Interviewer: The target is the tail terminator: MNLQSLKATLEAALAGQAEVVVGFPKSNAKAPFVAIRPLTLIEGDEGTAITGDFMTLDDQTSAYCAGASVEASYNLALLVMGACQATRVDGYVLTTSMGYSGALVEGLYESQVTIQHNRGGI

The starting nanobody, numbered sequentially, is: QLQLVESGGGLVQAGGSMRLSCAASRNVDNYILGWHRQAPGKQRELVAKIILDVTFYADSVKGRFTISRDNTKNTVYLQMNSLKVEDTAVYYCAAFDPPTSPQYWGQGTQVTVSS

Co-folded model of the target and the binder:
């Protein structure tokens, strides 16, 4: 799934309620915002660090929803999930799950949503 | 478990209006509520979703359909205006609980739009 397509989908759905960035927010970014990043592997979304023989079954993207309060971050995560759940982007139907909610991260409250599409077979 | 019961479907002429209702068996205030439809020989498709006060619509129904909810009755509605023959389908109520990620479905209600 193309992250720029996902960004555009979220921007349209949020309608200016939060800035959407791909990657990491700039040092001057203020809540509310949503940062989307591909799943970061420790051992292997590429599945290949040692052997090079595994492909990820699903594409996964993390959405980090930052707010000035626990409730603001959580509600932003709910809006991200509402925008993505069962929505078609780049020909894929998306599914979502909440990873965590209301965590204090770098001075802001953060809720994390996993956005993925099923290629079948997972 | 959450149960969803649809009502309000039936036969309507093209250009007409119809309102679907879906009653939930318990509180769904923080659920993503929605309507999906499945026409004969086609895959089930999203029609509309609502979470908090924010609504989402498929392009094919924007401006014609309105999703709304009444939290005091644990009920979600789909107001369908300017109906077209292409809107003929079984309409399913859906509820998605974000923290636990299960999706619940009603049994569906038939909507038939005659020309």
């Amino acid at each position: 799934m193309n992250l720029q397509s996902l960004k555009a989908t979220l921007e349209a759905a949020l309608a200016g309620q939060a800035e959407v960035v791909v990657g990491f927010p700039k040092s001057n970014a203020k809540a509310p915002f949503v940062a989307i990043r591909p799943l970061t592997l420790i051992e292997g979304d590429e599945g290949t660090a040692i052997t090079g023989d595994f492909m990820t079954l699903d594409d996964q993207t993390s959405a980090y929803c930052a707010g000035a309060s626990v409730e603001a971050s959580y509600n932003l995560a709910l809006l991200v999930m509402g925008a993505c759940q069962a929505t078609r982007v780049d020909g894929y139907v998306l599914t979502t799950s909440m990873g965590y909610s209301g965590a204090l991260v770098e001075g802001l409250y953060e809720s994390q949503v996993t956005i993925q599409h099923n290629r079948g077979g997972i | 478990q959450l149960q969803l019961v649809e009502s309000g479907g039936g036969l309507v002429q093209a250009g007409g209006s119809m309102r679907l209702s879906c009653a939930a068996s318990r509180n769904v205030d923080n659920y993503i509520l929605g309507w999906h439809r499945q026409a004969p020989g086609k895959q089930r498709e999203l029609v509309a979703k609502i979470i908090l006060d924010v609504t989402f619509y498929a392009d094919s129904v924007k401006g014609r359909f309105t999703i709304s909810r009444d939290n005091t009755k644990n009920t979600v509605y789909l107001q369908m205006n300017s109906l077209k023959v292409e809107d003929t389908a079984v309409y399913y109520c859906a509820a998605f609980d974000p923290p636990t990620s299960p999706q619940y479905w009603g049994q569906g209600t038939q909507v038939t739009v005659s020309s």

Designer: All structures and binding outcomes here are computed predictions, not measurements.

Interviewer: Binder D29 has no steady contact, I51 rests against target L78, and binder Q103 hydrogen-bonds to target Q85. What should D29E+I51A+Q103D do to engagement?

Designer: Little change is predicted, so the parent sequence stays. A51 only grazes the target and neither acidic residue engages it, suggesting the lost contacts are dispensable here.

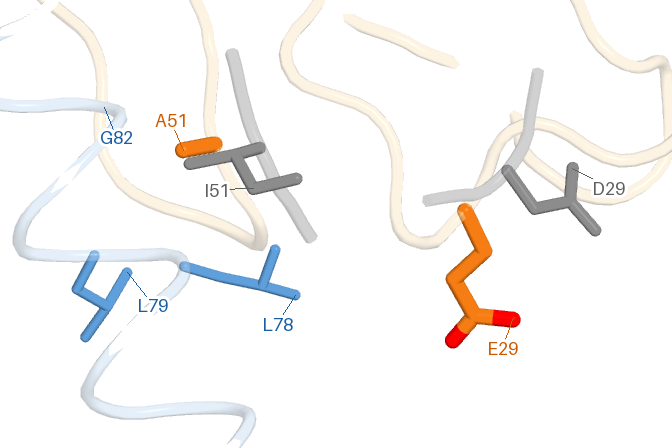
I51A and D29E with target L78, L79 and G82; old side chains are gray, new ones orange and target residues blue. Each close-up shows one of several predicted models, with close polar atoms joined by dashes; the text follows the consensus of the predictions, so the two can differ.

Interviewer: Binder Y31 lacks a steady partner, and P99 brushes target Y74 and M98. Does Y31N+P99F weaken or strengthen association?

Designer: Neither, as modelled, and it is set aside. N31 remains unengaged, while F99 settles against both target residues without evident benefit.

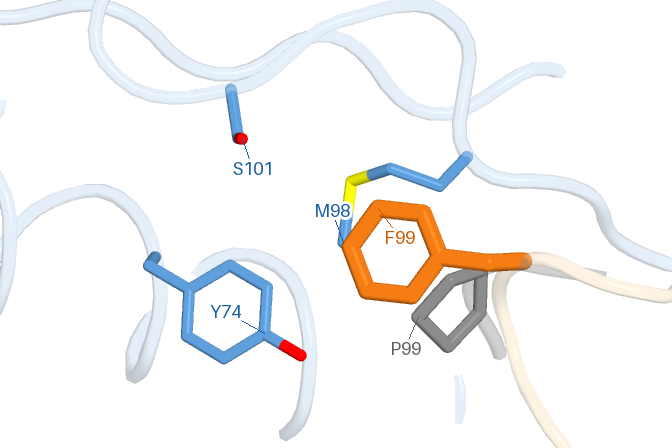
P99F with target Y74, M98 and S101.

Interviewer: In CDR3, F96 lies against target M81 and Q85. Should F96H+P99F leave binding intact or change it?

Designer: Change it for the better, by prediction; this becomes the parent sequence. H96 hydrogen-bonds to target Q85 and the T96 backbone, F99 meets target Y74 and M98, and binder P98 pairs its backbone with target M98. Histidine's polar ring plausibly helps, though it may need F99.

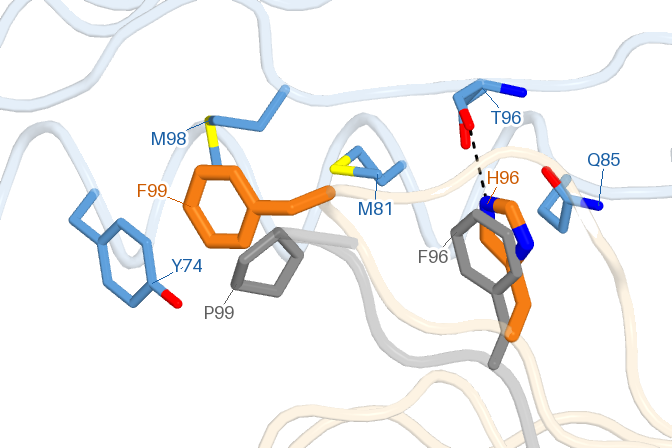
F96H+P99F with target Y74, M81, Q85, T96 and M98.

Interviewer: In CDR2, K49 hydrogen-bonds to target T87 and the G82 and Q85 backbone, while V54 contacts target L79. Will K49E+V54Y bind worse?

Designer: Yes, far worse in the prediction, with no reliable placement. Glutamate cannot donate lysine's hydrogen bonds, although tyrosine's bulk could also be responsible.

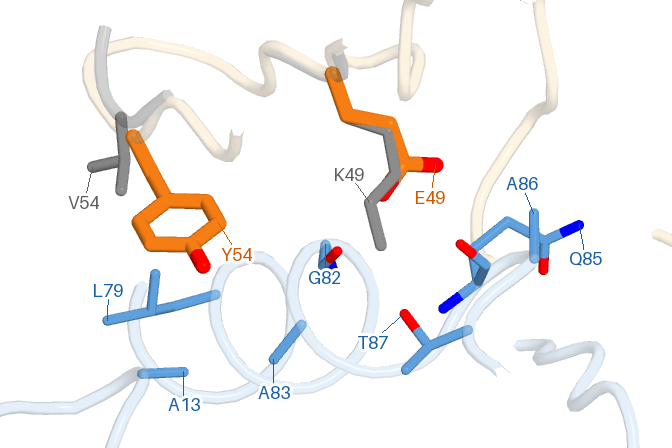
K49E+V54Y laid onto the parent pose, near target L79, G82, Q85 and T87.

Interviewer: Binder I51 touches target L78, and H96 bonds to target Q85 and T96. Predict the consequence of I51M+H96S.

Designer: Much weaker engagement is expected, and no convincing complex emerges. Serine may be too short for histidine's bonds, or methionine too long beside the target helix.

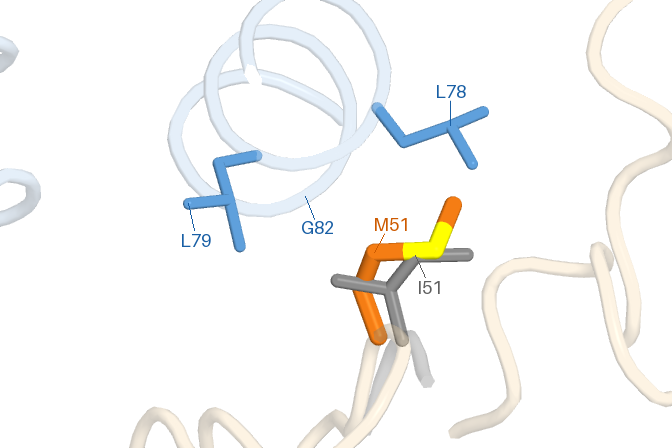
I51M with target L78, L79 and G82.

Interviewer: I51V+S101G shortens that same isoleucine and replaces a CDR3 serine without steady contacts. Weaker or stronger association?

Designer: Stronger, as computed, and both substitutions carry forward. V51 reaches target L78 and L79, while G101 stays unengaged. Valine may fit the helix better, or glycine may relax the loop.

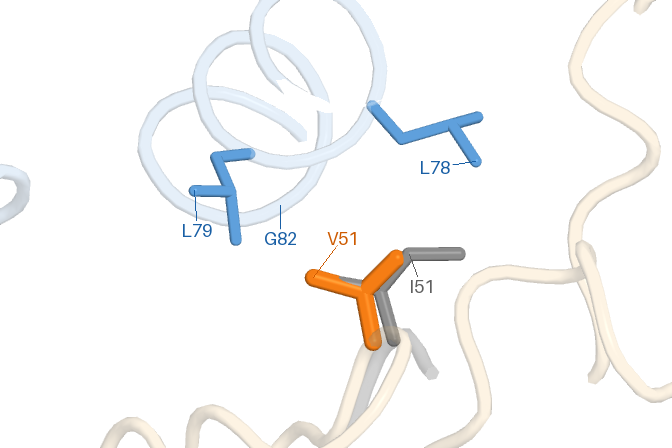
I51V with target L78, L79 and G82.

Interviewer: Neither binder Y31 nor D53 steadily touches the target. Should Y31N+D53G leave binding intact or change it?

Designer: Predicted binding is intact, and the parent sequence stays. Neither replacement engages, which probably explains the tolerance, although binder L52 gains contact with target L79.

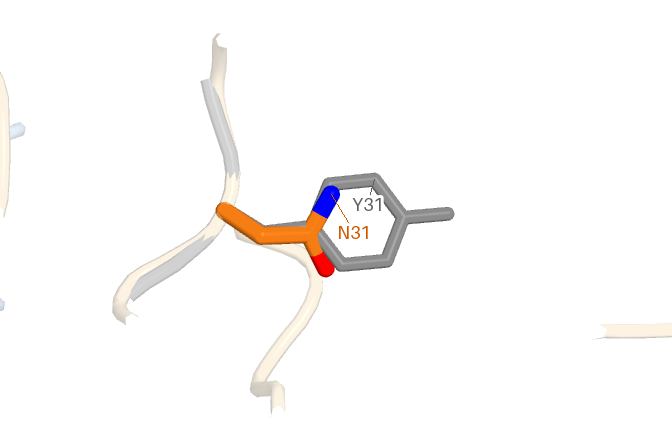
Y31N, with no target residue close enough to draw.

Interviewer: Binder H96 and Q103 both hydrogen-bond to target Q85. Is H96F+Q103E going to bind worse?

Designer: Yes, a large loss is predicted. F96 still touches target Q85, but both positions lose their hydrogen bonds, as does binder N30 with target Y74. Losing the Q103 bond is tolerated in the first variant, which points toward histidine as the important residue.

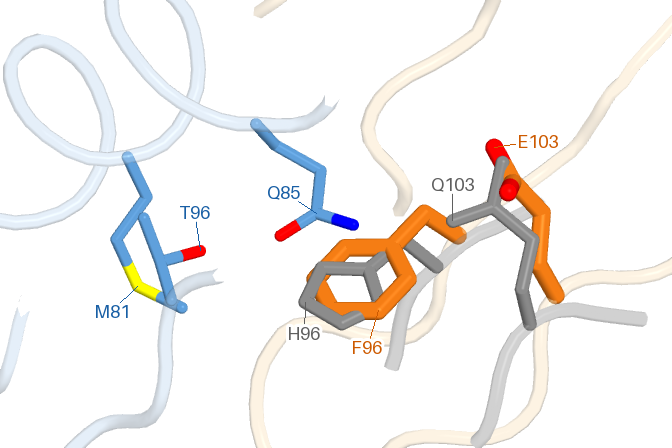
H96F+Q103E with target M81, Q85 and T96.

Interviewer: In CDR1, N30 bonds to target Y74 and touches L78; binder V51 sits against target L78 and L79. What follows from N30V+V51K?

Designer: Far weaker predicted engagement, without a dependable pose. Burying lysine's charge among leucines is probably costly, and valine cannot keep asparagine's bond.

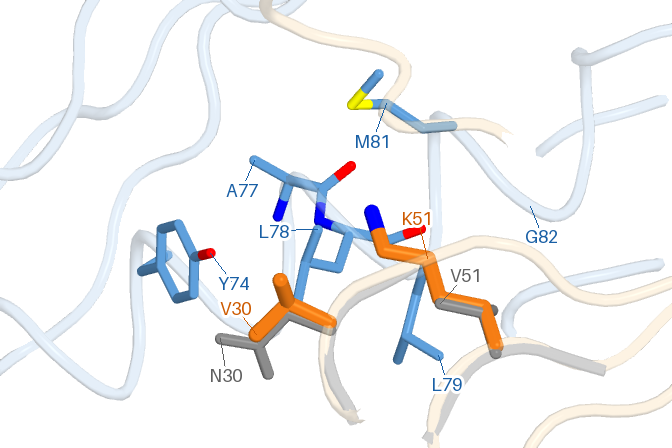
N30V+V51K laid onto the parent pose, near target Y74, L78 and L79.

Interviewer: H96F+F99P+Q103D replaces both of those partners of target Q85, plus the ring against target Y74 and M98. Does it weaken or strengthen association?

Designer: It weakens it greatly, as modelled. F96 touches target M81 and Q85 without hydrogen bonds, P99 makes only glancing contact, and D103 is unengaged. Binder N30 and P98 also lose their bonds. Undoing the earlier CDR3 pair is the likely cause.

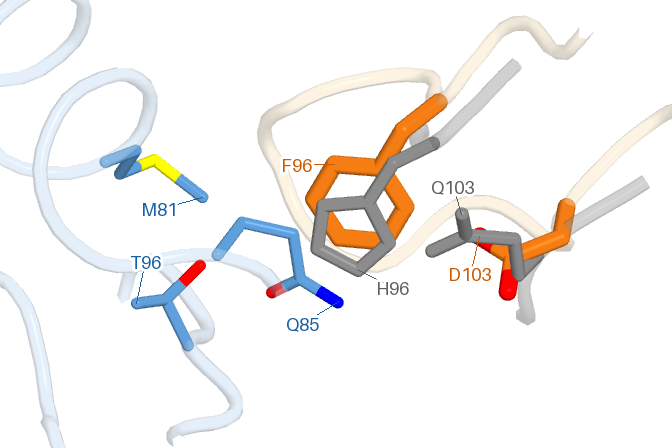
H96F and Q103D with target M81, Q85 and T96.

Interviewer: Binder V51 contacts target L78 and L79, P98 target L78, M81 and M98, and F99 target Y74 and M98. Should V51L+P98V+F99P leave binding intact or change it?

Designer: Change it sharply for the worse in the model, leaving the placement uncertain. Shifting the proline may reshape CDR3, but the three effects cannot be separated.

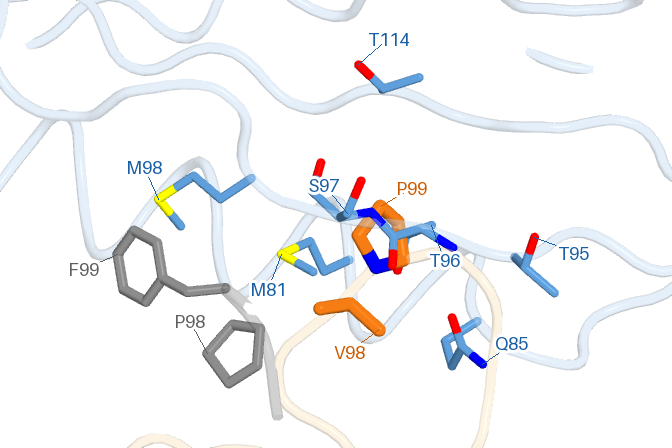
P98V and F99P laid onto the parent pose, near target M81, T96, S97 and M98.

Interviewer: Binder L52 rests on target N75 and L78, while N30 and F99 share target Y74. Will N30D+L52Y+F99Q bind worse?

Designer: Yes, much worse, by prediction. D30 disengages, Y52 keeps only target L78, and Q99 hydrogen-bonds to target Y74 but leaves M98. That bond probably cannot repay the lost packing.

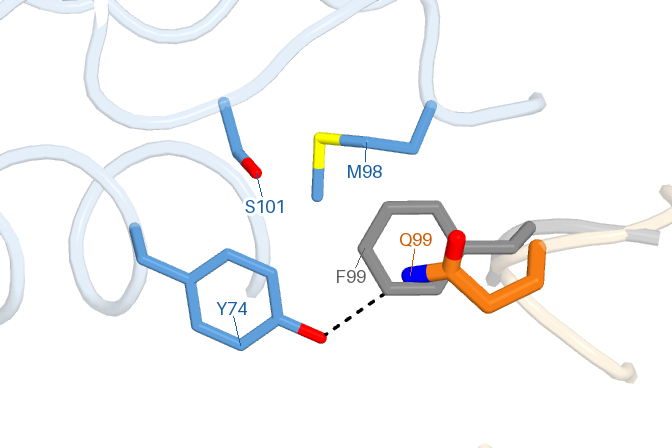
F99Q with target Y74, M98 and S101.

Interviewer: In CDR1, I32 lies against target M81 and G82. Predict the consequence of I32M+F99N, which also replaces the ring beside target Y74.

Designer: Far weaker engagement is expected. M32 additionally reaches target Q85 and N99 bonds to target Y74, but the ring's packing disappears, along with the bonds from binder N30 to Y74 and H96 to Q85. Losing phenylalanine may be responsible, or methionine may disturb the histidine.

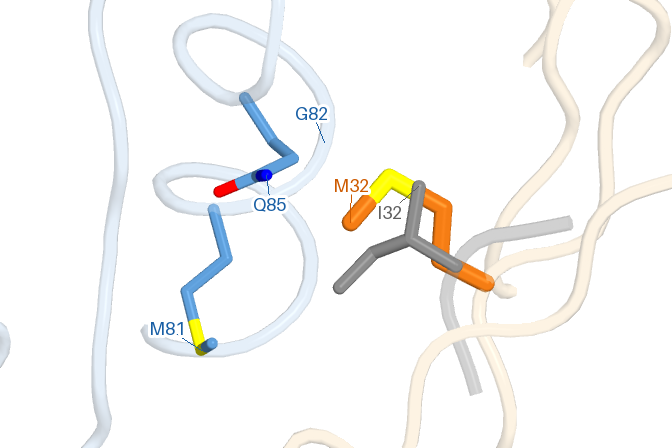
I32M with target M81, G82 and Q85.

Interviewer: Binder L33 and T55 have no steady contacts, and Q103 bonds to target Q85. Does L33I+T55P+Q103D weaken or strengthen association?

Designer: It strengthens it, as computed, and becomes the parent sequence. I33 and P55 stay unengaged, and D103 merely brushes Q85. Binder L46 and L52 gain target A86 and L79 respectively, while N30 loses its bond and F56 leaves target A13. These contacts do not clearly explain the gain; proline might steady CDR2.

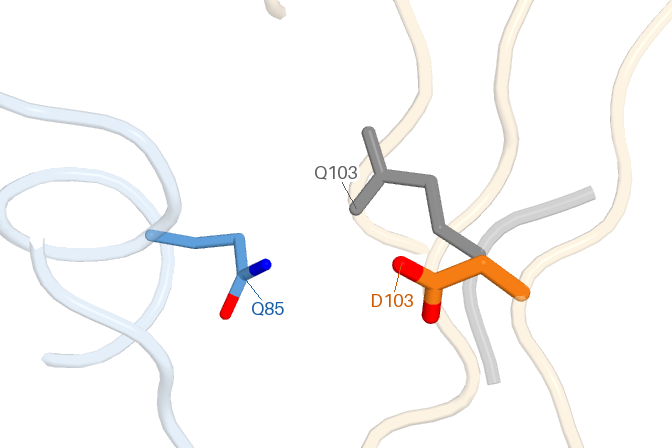
Q103D with target Q85.

Interviewer: Binder I32 covers target M81 and G82, and F56 covers target G82 and A83. Should I32W+F56S leave binding intact or change it?

Designer: A large change for the worse is predicted, with no trustworthy pose. Tryptophan may crowd the helix, while serine probably leaves its nonpolar surface uncovered.

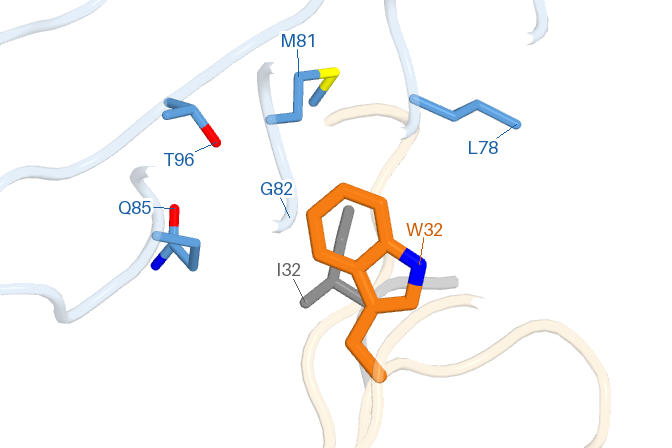
I32W with target L78, M81, G82 and Q85.

Interviewer: Binder N30 now only skims target Y74 and L78, V51 meets both target leucines, and F99 meets Y74 and M98. Will N30Q+V51L+F99H bind worse?

Designer: Yes, far worse in the model. Q30 remains peripheral, and H99 bonds to target Y74 while retaining M98. Binder L51 loses target L79, and L52 loses target N75 and L79. Leucine's shape may displace CDR2, or histidine may be too polar here.

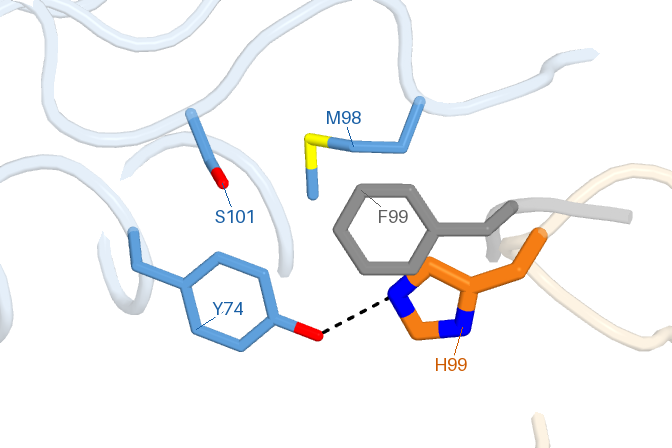
F99H with target Y74, M98 and S101.

Interviewer: N30L+H96Q+F99T replaces the same asparagine and phenylalanine, plus the histidine bonded to target Q85 and T96. What happens to engagement?

Designer: It is predicted to be much weaker. Q96 preserves histidine's bonds, but L30 only grazes target L78 and T99 hardly reaches target Y74. Lost aromatic packing seems the likeliest cause, though it is not isolated.

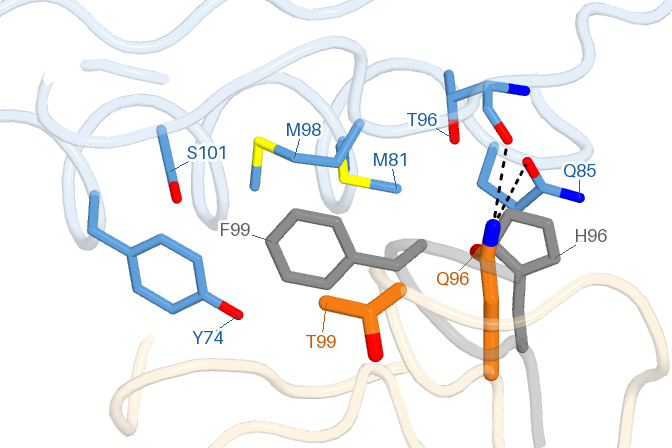
H96Q and F99T with target Y74, Q85, T96 and M98.

Interviewer: Which design comes out best?

Designer: The one carrying L33I+I51V+T55P+F96H+P99F+S101G+Q103D. It has a confidently modelled interface and is predicted to bind far better than the start: QLQLVESGGGLVQAGGSMRLSCAASRNVDNYIIGWHRQAPGKQRELVAKIVLDVPFYADSVKGRFTISRDNTKNTVYLQMNSLKVEDTAVYYCAAHDPFTGPDYWGQGTQVTVSS

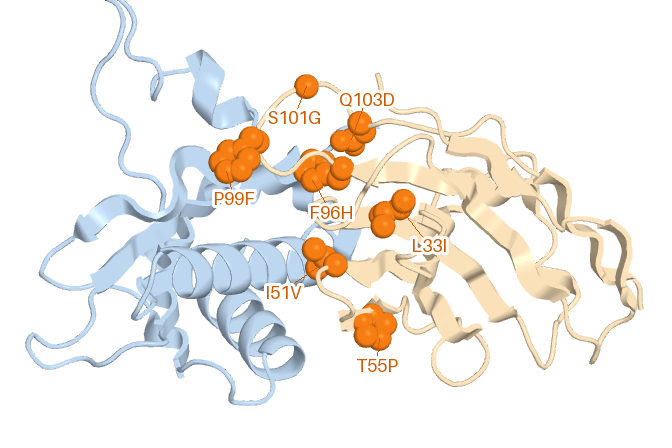
The final complex, with the target pale blue, the binder pale orange and side chains that differ from the start as orange spheres.

Interviewer: What does this target want from a binder?

Designer: The predictions favor nonpolar cover over the target helix from L78 to A83, supplied by binder I32, V51, L52, V54, F56 and P98, with a compact side chain at 51. They favor hydrogen bonds beside it: binder K49 to target T87 and nearby backbone, H96 to target Q85 and T96, and the P98 backbone to target M98. Alongside H96, phenylalanine at 99 suits target Y74 and M98.

They disfavor variants with an acid at binder 49, long or charged residues at 51, larger ones at 32, serine at 56, phenylalanine or serine at 96, or polar residues at 99. Because substitutions always come in combination, each single-position preference remains an inference.